# Reading an antibody interface on a bacterial toxin

A lone tyrosine sits among the leucines and charged side chains of a largely helical site on this target, the toxin of a bacterial toxin-antitoxin system. The binder is an antibody Fv. All structures and binding effects here come from computer modelling, not measurement.

Target sequence: MRYVLDNSVLMAAYFPDEVNKPHALELLRAFSEGEVHLLAPHLLLAEAHHAVLKAVRGKRVTLEQGRAIVAALLDLGIPLSTVHDGVFELAFQYGCSGYDATYLRLAQHEGIPLLTADQRLVYQMRRGEIQVIELNRWKQG

Starting design: VH: EVQLVQSGAEVKKPGESLKISCKGSGYTSNRDYIGWVRQMPGKGLEWMGIIILSNSHTRYSPSFQGQVTISADKSISTAYLQWSSLKASDTAMYYCARGYFILFDFKFWGQGTLVTVSS VL: DIQMTQSPSSLSASVGDRVTITCRASQSVIDWMNWYQQKPGKAPKLLIYAAELLQSGVPSRFSGSGSGTDFTLTISSLQPEDFATYYCQQALSYPYTFGQGTKVEVK

The predicted pose of the binder on its target:
């Protein structure tokens, strides 16, 4: 089982009061046990660090908590890929951001689904060729 | 199934070196970490440190930094805990455990290695 | 280091009792709290992770709750095999410190 991982899934695992936290934790447990394989674009790193920074600045977590989360992200070990082309065309075709299209392009290139906690992206891609799976509907198997 | 099998009990004298082992089977993930936990006679659990198998990075509790060395040989699925010079206060049970990275700690535990250090 | 303080240090209980053990962290660990059971001469066993998630194979009479600094392990109806020592552990930041333990004894 191989998936492209969206940043929203990592944030669901780390931040307080996340509705999707149990599903995110189960996915990361499966990943850590080698039952699931995860892949992401290098963009994931920048988005994750920025999301933690915003959470600290917005007082959702303390500075000390933010530092701990960042340290854990550095040790997570998700393989990262460079996405060179196709992003602009996908973004235009589906009417999504270039950031979303970066994840979608990687999923398209690898022929594997994108896992996301973003319900709007799931709906937006519902009739497209690229499979997008909502985290709270993901089942191992 | 995941199994962690530790080396046998040790009886040592102060000043001697020691390297104990923790051999795993059934784990192949590059995100696993192997941790070490000390339990002194009649006392609770103490987190000593971990090694992350994918990159061999170690993290130690401040209480154990510089006192022990944690290492691994991935080719034989074995982690090690090592002292260069044992003290009587090192007498304890030592557990290895496999942790889920980041979110979970120690689901799978070794059987323990009793280390006795006395004159 | 984040200190973990358990209460009580020991308790006596009968089969069928509801048992509650608390754990307080010296600073917030969000919901990154684990609970372990250890019987004499045995390795610890993971019961609860992420404050409230039950580890596979653990009986449903065990439950965890709490967030921030205050956490609780509950055994809804104590069974003979539940007489053991219980440890909490924070898993937010290194070192991943354990509480001092709570011994549950037969009365």
């Amino acid at each position: 089982m191989r998936y492209v991982l969206d940043n929203s899934v990592l944030m669901a695992a780390y931040f307080p009061d996340e509705v999707n936290k149990p599903h995110a934790l189960e996915l990361l447990r499966a990943f850590s046990e080698g039952e699931v394989h995860l892949l992401a674009p290098h963009l994931l790193l920048a988005e994750a660090h920025h999301a933690v920074l915003k959470a600290v600045r917005g007082k959702r977590v303390t500075l000390e908590q933010g530092r701990a989360i960042v340290a854990a992200l550095l040790d997570l070990g998700i393989p990262l890929s460079t996405v060179h082309d196709g992003v602009f065309e996908l973004a235009f075709q589906y009417g999504c951001s270039g950031y979303d299209a970066t994840y979608l392009r990687l999923a398209q290139h690898e022929g594997i689904p994108l896992l996301t906690a973003d319900q709007r992206l799931v709906y937006q891609m519902r009739r497209g060729e690229i499979q997008v799976i909502e985290l709270n509907r993901w089942k191992q198997g | 199934e995941v199994q962690l099998v530790q080396s046998g009990a040790e009886v040592k004298k102060p000043g001697e070196s020691l390297k104990i082992s923790c051999k795993g089977s059934g784990y192949t993930s590059n995100r696993d970490y192997i941790g070490w936990v000390r339990q002194m006679p009649g006392k609770g659990l103490e987190w000593m440190g971990i090694i992350i198998l994918s990159n061999s990075h170690t993290r130690y509790s401040p209480s154990f930094q510089g006192q022990v060395t944690i290492s691994a040989d991935k080719s034989i699925s074995t982690a090690y805990l090592q002292w260069s010079s044992l003290k009587a206060s090192d007498t304890a049970m030592y557990y290895c455990a496999r942790g889920y990275f980041i979110l979970f700690d120690f689901k799978f535990w070794g059987q323990g290695t009793l280390v006795t250090v006395s004159s | 280091d984040i200190q973990m303080t358990q209460s009580p240090s020991s308790l006596s209980a009968s089969v069928g009792d509801r048992v509650t053990i608390t754990c307080r962290a010296s600073q917030s660990v969000i919901d990154w709290m684990n609970w372990y059971q250890q019987k004499p001469g045995k390795a610890p066993k993971l019961l609860i992770y992420a404050a409230e998630l039950l580890q596979s194979g653990v009986p449903s009479r065990f439950s965890g709750s709490g967030s921030g600094t205050d956490f609780t392990l509950t055994i809804s109806s104590l069974q003979p095999e539940d007489f053991a020592t219980y440890y909490c552990q924070q898993a937010l930041s290194y070192p991943y410190t354990f509480g001092q333990g709570t011994k549950v004894e037969v009365k």

Numbering runs sequentially along each chain. Each variant is built on, and compared with, the best design so far, called the working design.

## 1. Heavy-chain Y100S

Heavy-chain Y100, in CDR-H3, lies against target R29, S32 and E33 and hydrogen-bonds to E33. Does Y100S weaken binding?

Yes, it is predicted to. Serine hydrogen-bonds to target S32 but gives up the ring's contacts, and heavy-chain I102 loses target Y14. Serine is probably too small to cover this patch, and tyrosine stays.

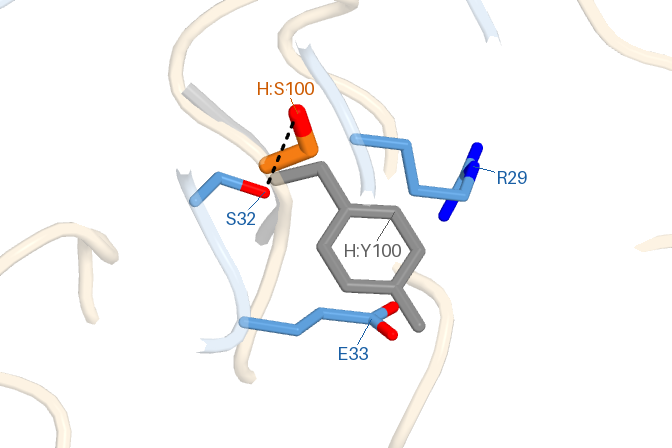
Heavy-chain Y100S beside target R29, S32 and E33, with the old side chain gray, the new one orange and the target blue. In every panel, a dashed line is a polar contact in that particular model; only those that persist from model to model count as bonds in the text.

## 2. Heavy-chain F101L/I102L/K107D

In CDR-H3, F101 touches target D75 and L76, I102 touches target Y14 and L76, and K107 forms a salt bridge with target E33. How does F101L/I102L/K107D compare with the working design?

It probably underperforms, and is dropped. The model finds no reliable placement for it. An aspartate facing E33 could turn attraction into repulsion, but the three effects cannot be separated.

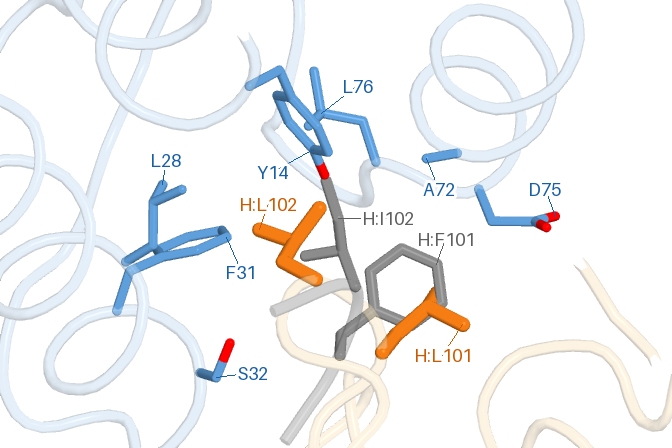
Heavy-chain F101L/I102L with target residues including Y14, D75 and L76.

## 3. Light-chain S28E

Light-chain S28, in CDR-L1, hydrogen-bonds to target Q65. Does S28E leave the target more firmly bound?

No, less firmly, by prediction, so serine stays. The pose is too uncertain to interpret, though a longer, charged side chain may not suit serine's short-range bond.

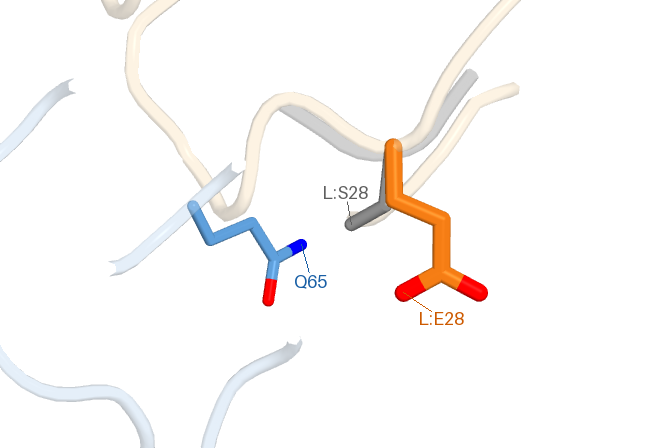
Light-chain S28E beside target Q65.

## 4. Heavy-chain F101Y/L103Q and light-chain S28T

Heavy-chain F101 rests on target D75 and L76, heavy-chain L103 rests on target L25, and light-chain S28 bonds to target Q65. What would you expect from F101Y/L103Q/S28T?

Expect weaker binding; the set is discarded. No dependable pose emerges. Adding polar groups beside the target's leucines may be costly, although no single substitution can be blamed.

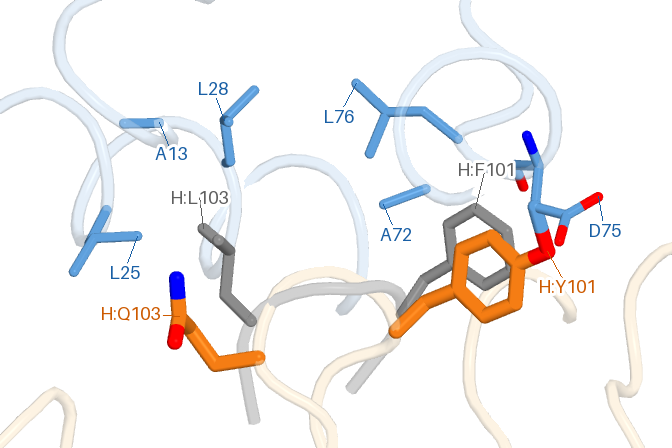
Heavy-chain F101Y/L103Q with target residues including L25, D75 and L76.

## 5. Heavy-chain F104G

Heavy-chain F104, in CDR-H3, makes no consistent contact with the target. What does F104G do to binding?

It leaves predicted binding about unchanged. Glycine makes no steady contact either, while heavy-chain F101 picks up target A72. The ring seems dispensable, but without a gain the working design keeps it.

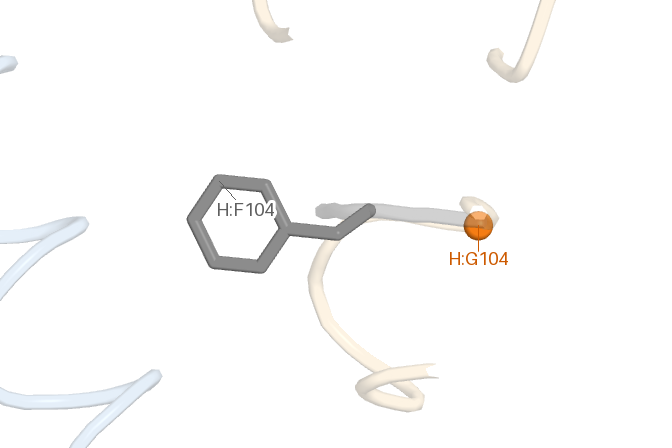
Heavy-chain F104G, with the old binder laid onto the new pose and no target residue close enough to draw.

## 6. Heavy-chain S29Y/I102L/L103I

Heavy-chain S29, in CDR-H1, hydrogen-bonds to the backbone of target S32. Heavy-chain I102 meets target Y14 and L76, and L103 meets target L25. Will the target be bound less tightly after S29Y/I102L/L103I?

Yes, less tightly, the model predicts, and the set is dropped. The variant cannot be placed with confidence. Tyrosine may crowd the serine's position, or the shifted branching of the other two side chains may spoil their fit.

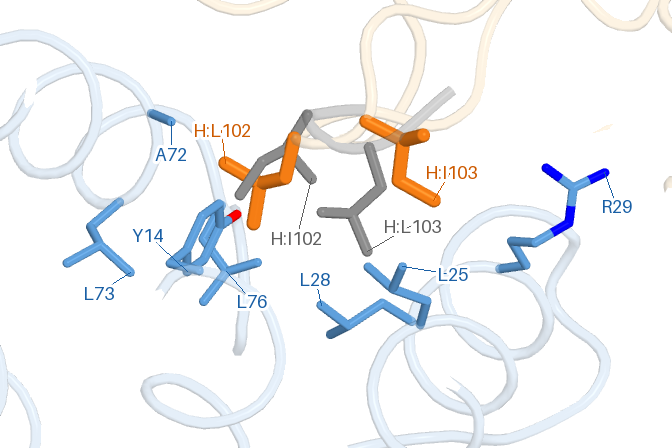
Heavy-chain I102L/L103I with target residues including Y14, L25 and L76.

## 7. Heavy-chain F104D

Heavy-chain F104 still has no steady partner on the target. Does F104D weaken binding?

Yes, predicted binding is far weaker, with no trustworthy pose, so phenylalanine stays. Since glycine is tolerated, losing the ring is an unlikely cause. Aspartate may instead bring a poorly solvated charge near target L25 or disturb the loop.

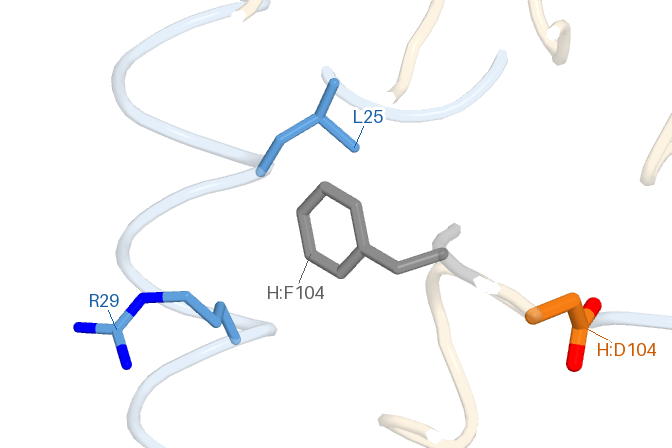
Heavy-chain F104D near target L25 and R29.

## 8. Heavy-chain Y100I

Heavy-chain Y100 covers target R29, S32 and E33, with a hydrogen bond to E33. How does Y100I measure up against the working design?

It probably matches it, and is not adopted. Isoleucine touches all three residues without the bond. Light-chain L53 gains target P22, while heavy-chain I52 loses target D75. Set beside serine, this suggests that bulk matters more here than a hydroxyl.

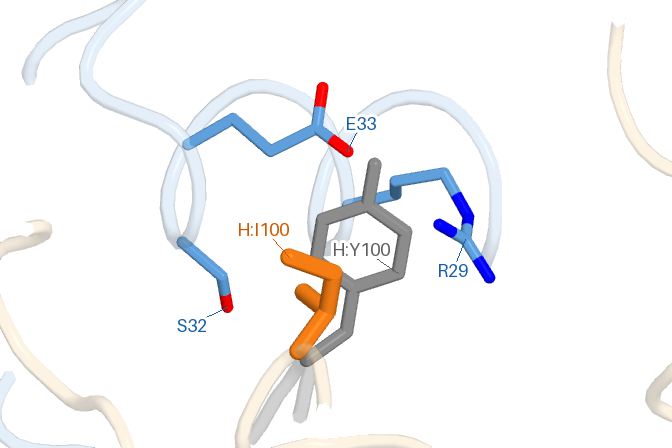
Heavy-chain Y100I beside target R29, S32 and E33.

## 9. Heavy-chain D32F

Heavy-chain D32, in CDR-H1, only grazes target S32. Is the target held more firmly after D32F?

Yes, more firmly in the prediction, and D32F joins the working design. Phenylalanine also just grazes S32, but heavy-chain R98 gains a salt bridge with target E33, and heavy-chain I102 reaches target L25. The benefit looks indirect: removing a negative charge may free R98, or the ring may brace CDR-H3.

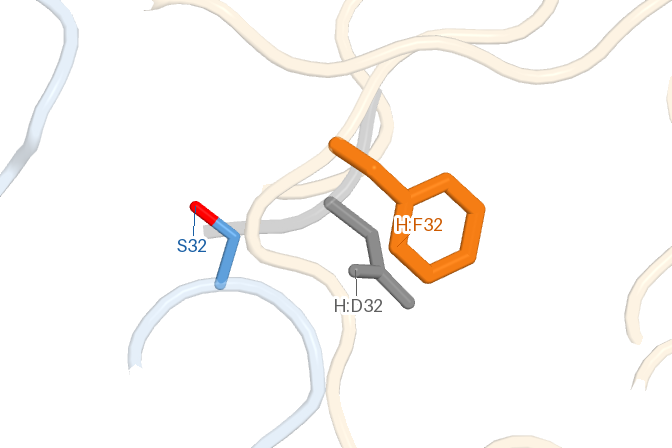
Heavy-chain D32F beside target S32.

## 10. Heavy-chain S54R

Heavy-chain S54, in CDR-H2, has no lasting target contact. What would you expect from S54R?

Expect stronger binding, probably; it is carried forward. Arginine hydrogen-bonds to the backbone of target D75, likely because it has the reach serine lacks, and its charge suits that acidic neighborhood. Heavy-chain I102 and K107 gain contact with target R29, while I102 loses target Y14.

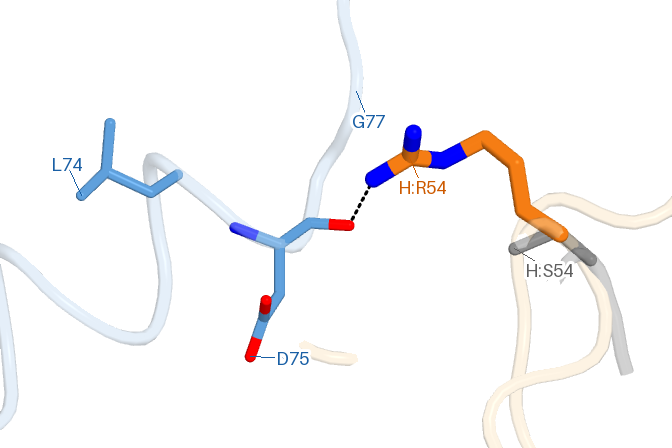
Heavy-chain S54R beside target L74, D75 and G77.

## 11. Light-chain Q55E

Light-chain Q55, in CDR-L2, does not steadily engage the target in this design. What does Q55E do to binding?

Computed binding stays about the same, so glutamine remains. Glutamate forms a salt bridge with target R29, which light-chain Y49 now touches and hydrogen-bonds to. Heavy-chain K107 loses its packing against R29, and heavy-chain I102 regains target Y14. The cost of stripping water from the charges may cancel the new attraction.

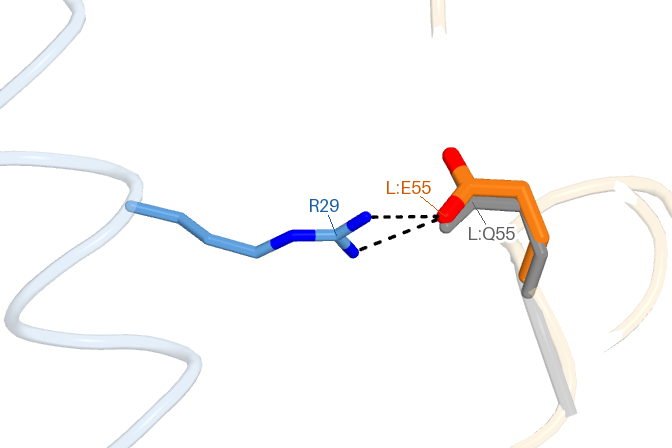
Light-chain Q55E beside target R29.

## 12. Light-chain W32Y

Light-chain W32, in CDR-L1, sits against target Y14 and I69. Will W32Y loosen the hold on the target?

No, the modelled hold is about equally tight, and tryptophan stays. Tyrosine trades that packing for a hydrogen bond to the backbone of Y14, apparently an even exchange.

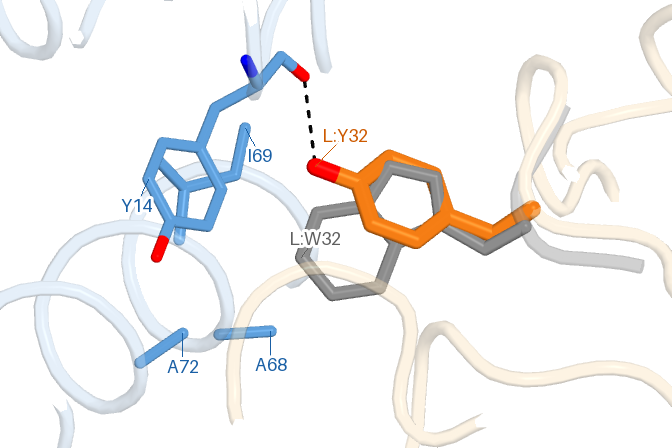
Light-chain W32Y beside target Y14, A68, I69 and A72.

## 13. Heavy-chain F32Y/R54S/F108M

Heavy-chain F32 brushes target S32, R54 bonds to the backbone of target D75, and F108, in CDR-H3, brushes target E33. Does F32Y/R54S/F108M weaken binding?

Yes, it is expected to, and none is kept. Tyrosine still brushes S32, but serine and methionine make no steady contact. Heavy-chain R31 loses a bond to the backbone of target G77, and heavy-chain I102 exchanges target L25 and R29 for Y14. Undoing S54R, which helps on its own, plausibly explains part of the decline.

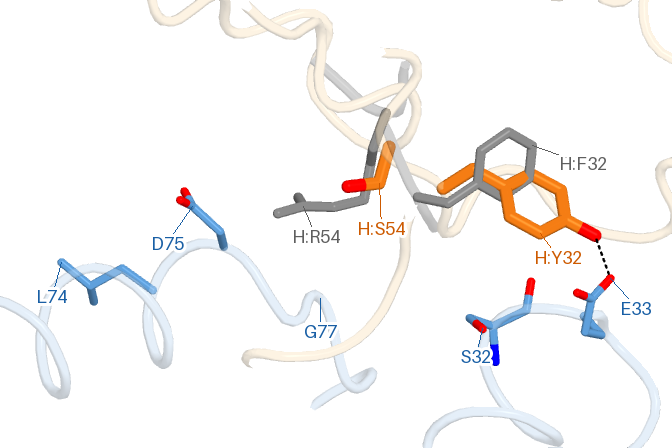
Heavy-chain F32Y/R54S with target residues including S32, D75 and G77.

## 14. Heavy-chain Y100F and light-chain I30L/S93F

Heavy-chain Y100 lies on target R29, S32 and E33 and bonds to E33. Light-chain I30, in CDR-L1, touches target P16 and Q65, while light-chain S93, in CDR-L3, has no steady contact. How does Y100F/I30L/S93F compare with the working design?

It probably outperforms it, and all three are carried forward. F100 keeps the packing without the bond, L30 adds target V61, and F93 spreads over target E64, Q65 and A68. Light-chain D31 gains target P16, light-chain W32 trades target I69 for A72, and heavy-chain K107 stops packing against R29. Broader nonpolar coverage may explain the gain, but the credit belongs to the group.

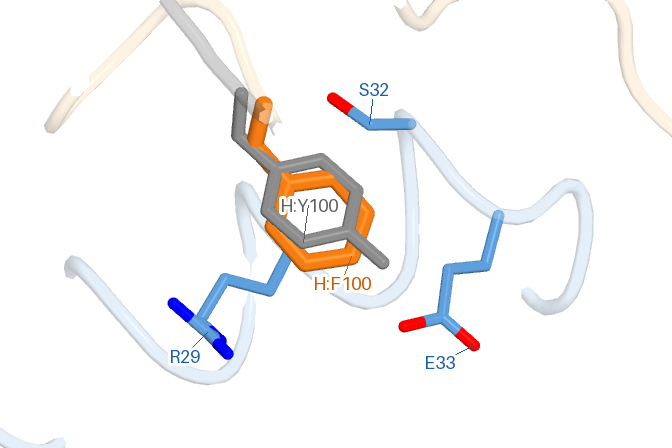
Heavy-chain Y100F beside target R29, S32 and E33.

## 15. Heavy-chain F100I

Heavy-chain F100 covers target R29, S32 and E33. Does F100I leave the target more firmly bound?

No, about as firmly, by prediction, so phenylalanine stays. Isoleucine retains R29 and S32 but not E33. Heavy-chain I102 trades target L76 for A13, and light-chain D31 loses its packing on target P16. Again, a sizeable nonpolar side chain seems sufficient.

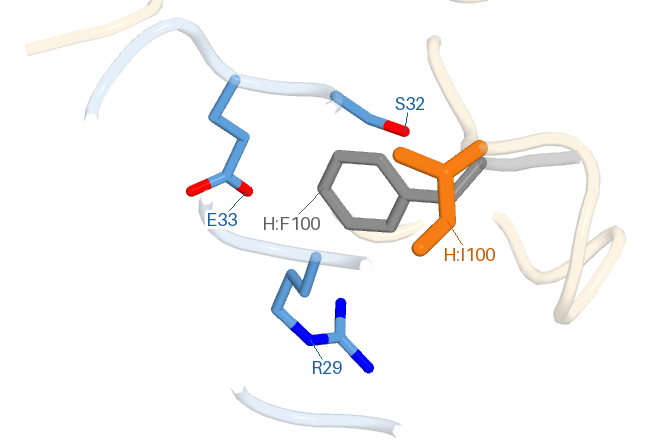
Heavy-chain F100I beside target R29, S32 and E33.

## 16. Heavy-chain D105N

Heavy-chain D105, in CDR-H3, forms a salt bridge with target R29. What would you expect from D105N?

Expect roughly unchanged binding; aspartate is retained. Asparagine has no steady target contact, so the bridge apparently adds little. As with light-chain Q55E, pairing a charge with R29 seems close to neutral.

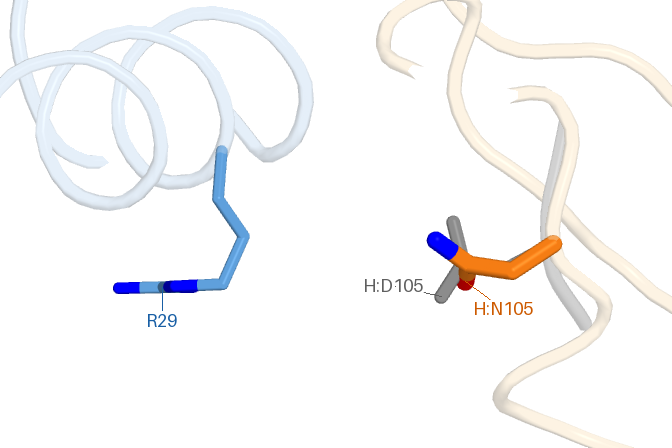
Heavy-chain D105N near target R29.

## What the target wants

The best design comes from variant 14 and carries heavy-chain D32F/S54R/Y100F and light-chain I30L/S93F. It is predicted to bind far better than the start, with a confidently modelled interface.

Final design: VH: EVQLVQSGAEVKKPGESLKISCKGSGYTSNRFYIGWVRQMPGKGLEWMGIIILRNSHTRYSPSFQGQVTISADKSISTAYLQWSSLKASDTAMYYCARGFFILFDFKFWGQGTLVTVSS VL: DIQMTQSPSSLSASVGDRVTITCRASQSVLDWMNWYQQKPGKAPKLLIYAAELLQSGVPSRFSGSGSGTDFTLTISSLQPEDFATYYCQQALFYPYTFGQGTKVEVK

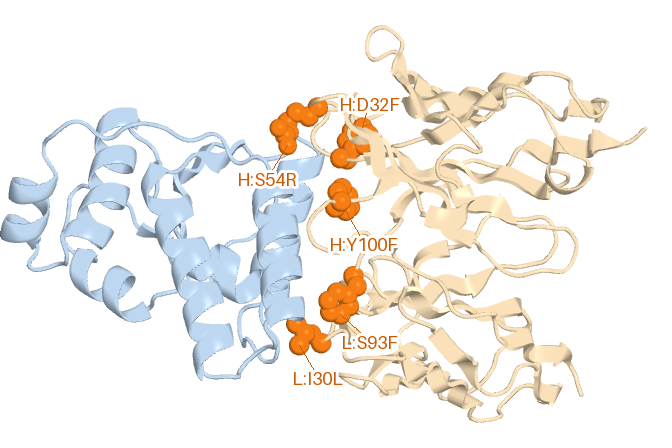
The whole final complex, with the target pale blue, the binder pale orange and side chains that differ from the start as orange spheres.

The predictions favor a nonpolar CDR-H3 center. Heavy-chain position 100 needs bulk over target R29, S32 and E33, where tyrosine, phenylalanine and isoleucine all serve. Heavy-chain F101, I102 and L103 cover target L25, L28 and L76; they are changed only in groups, so their individual requirements remain uncertain.

Around that center, the models favor heavy-chain R54 and R59 at target D75, and phenylalanine over aspartate at heavy-chain 32. They retain heavy-chain K107 opposite target E33 and light-chain D31 opposite target K21. The light chain also offers a small hydrogen-bonding S28 at target Q65, an aromatic residue at 32 by target Y14, and nonpolar L30, L92 and F93 along the helix from target V61 to A68.

The predictions argue against serine at heavy-chain 100, glutamate at light-chain 28 and especially aspartate at heavy-chain 104. Salt bridges to target R29 appear optional.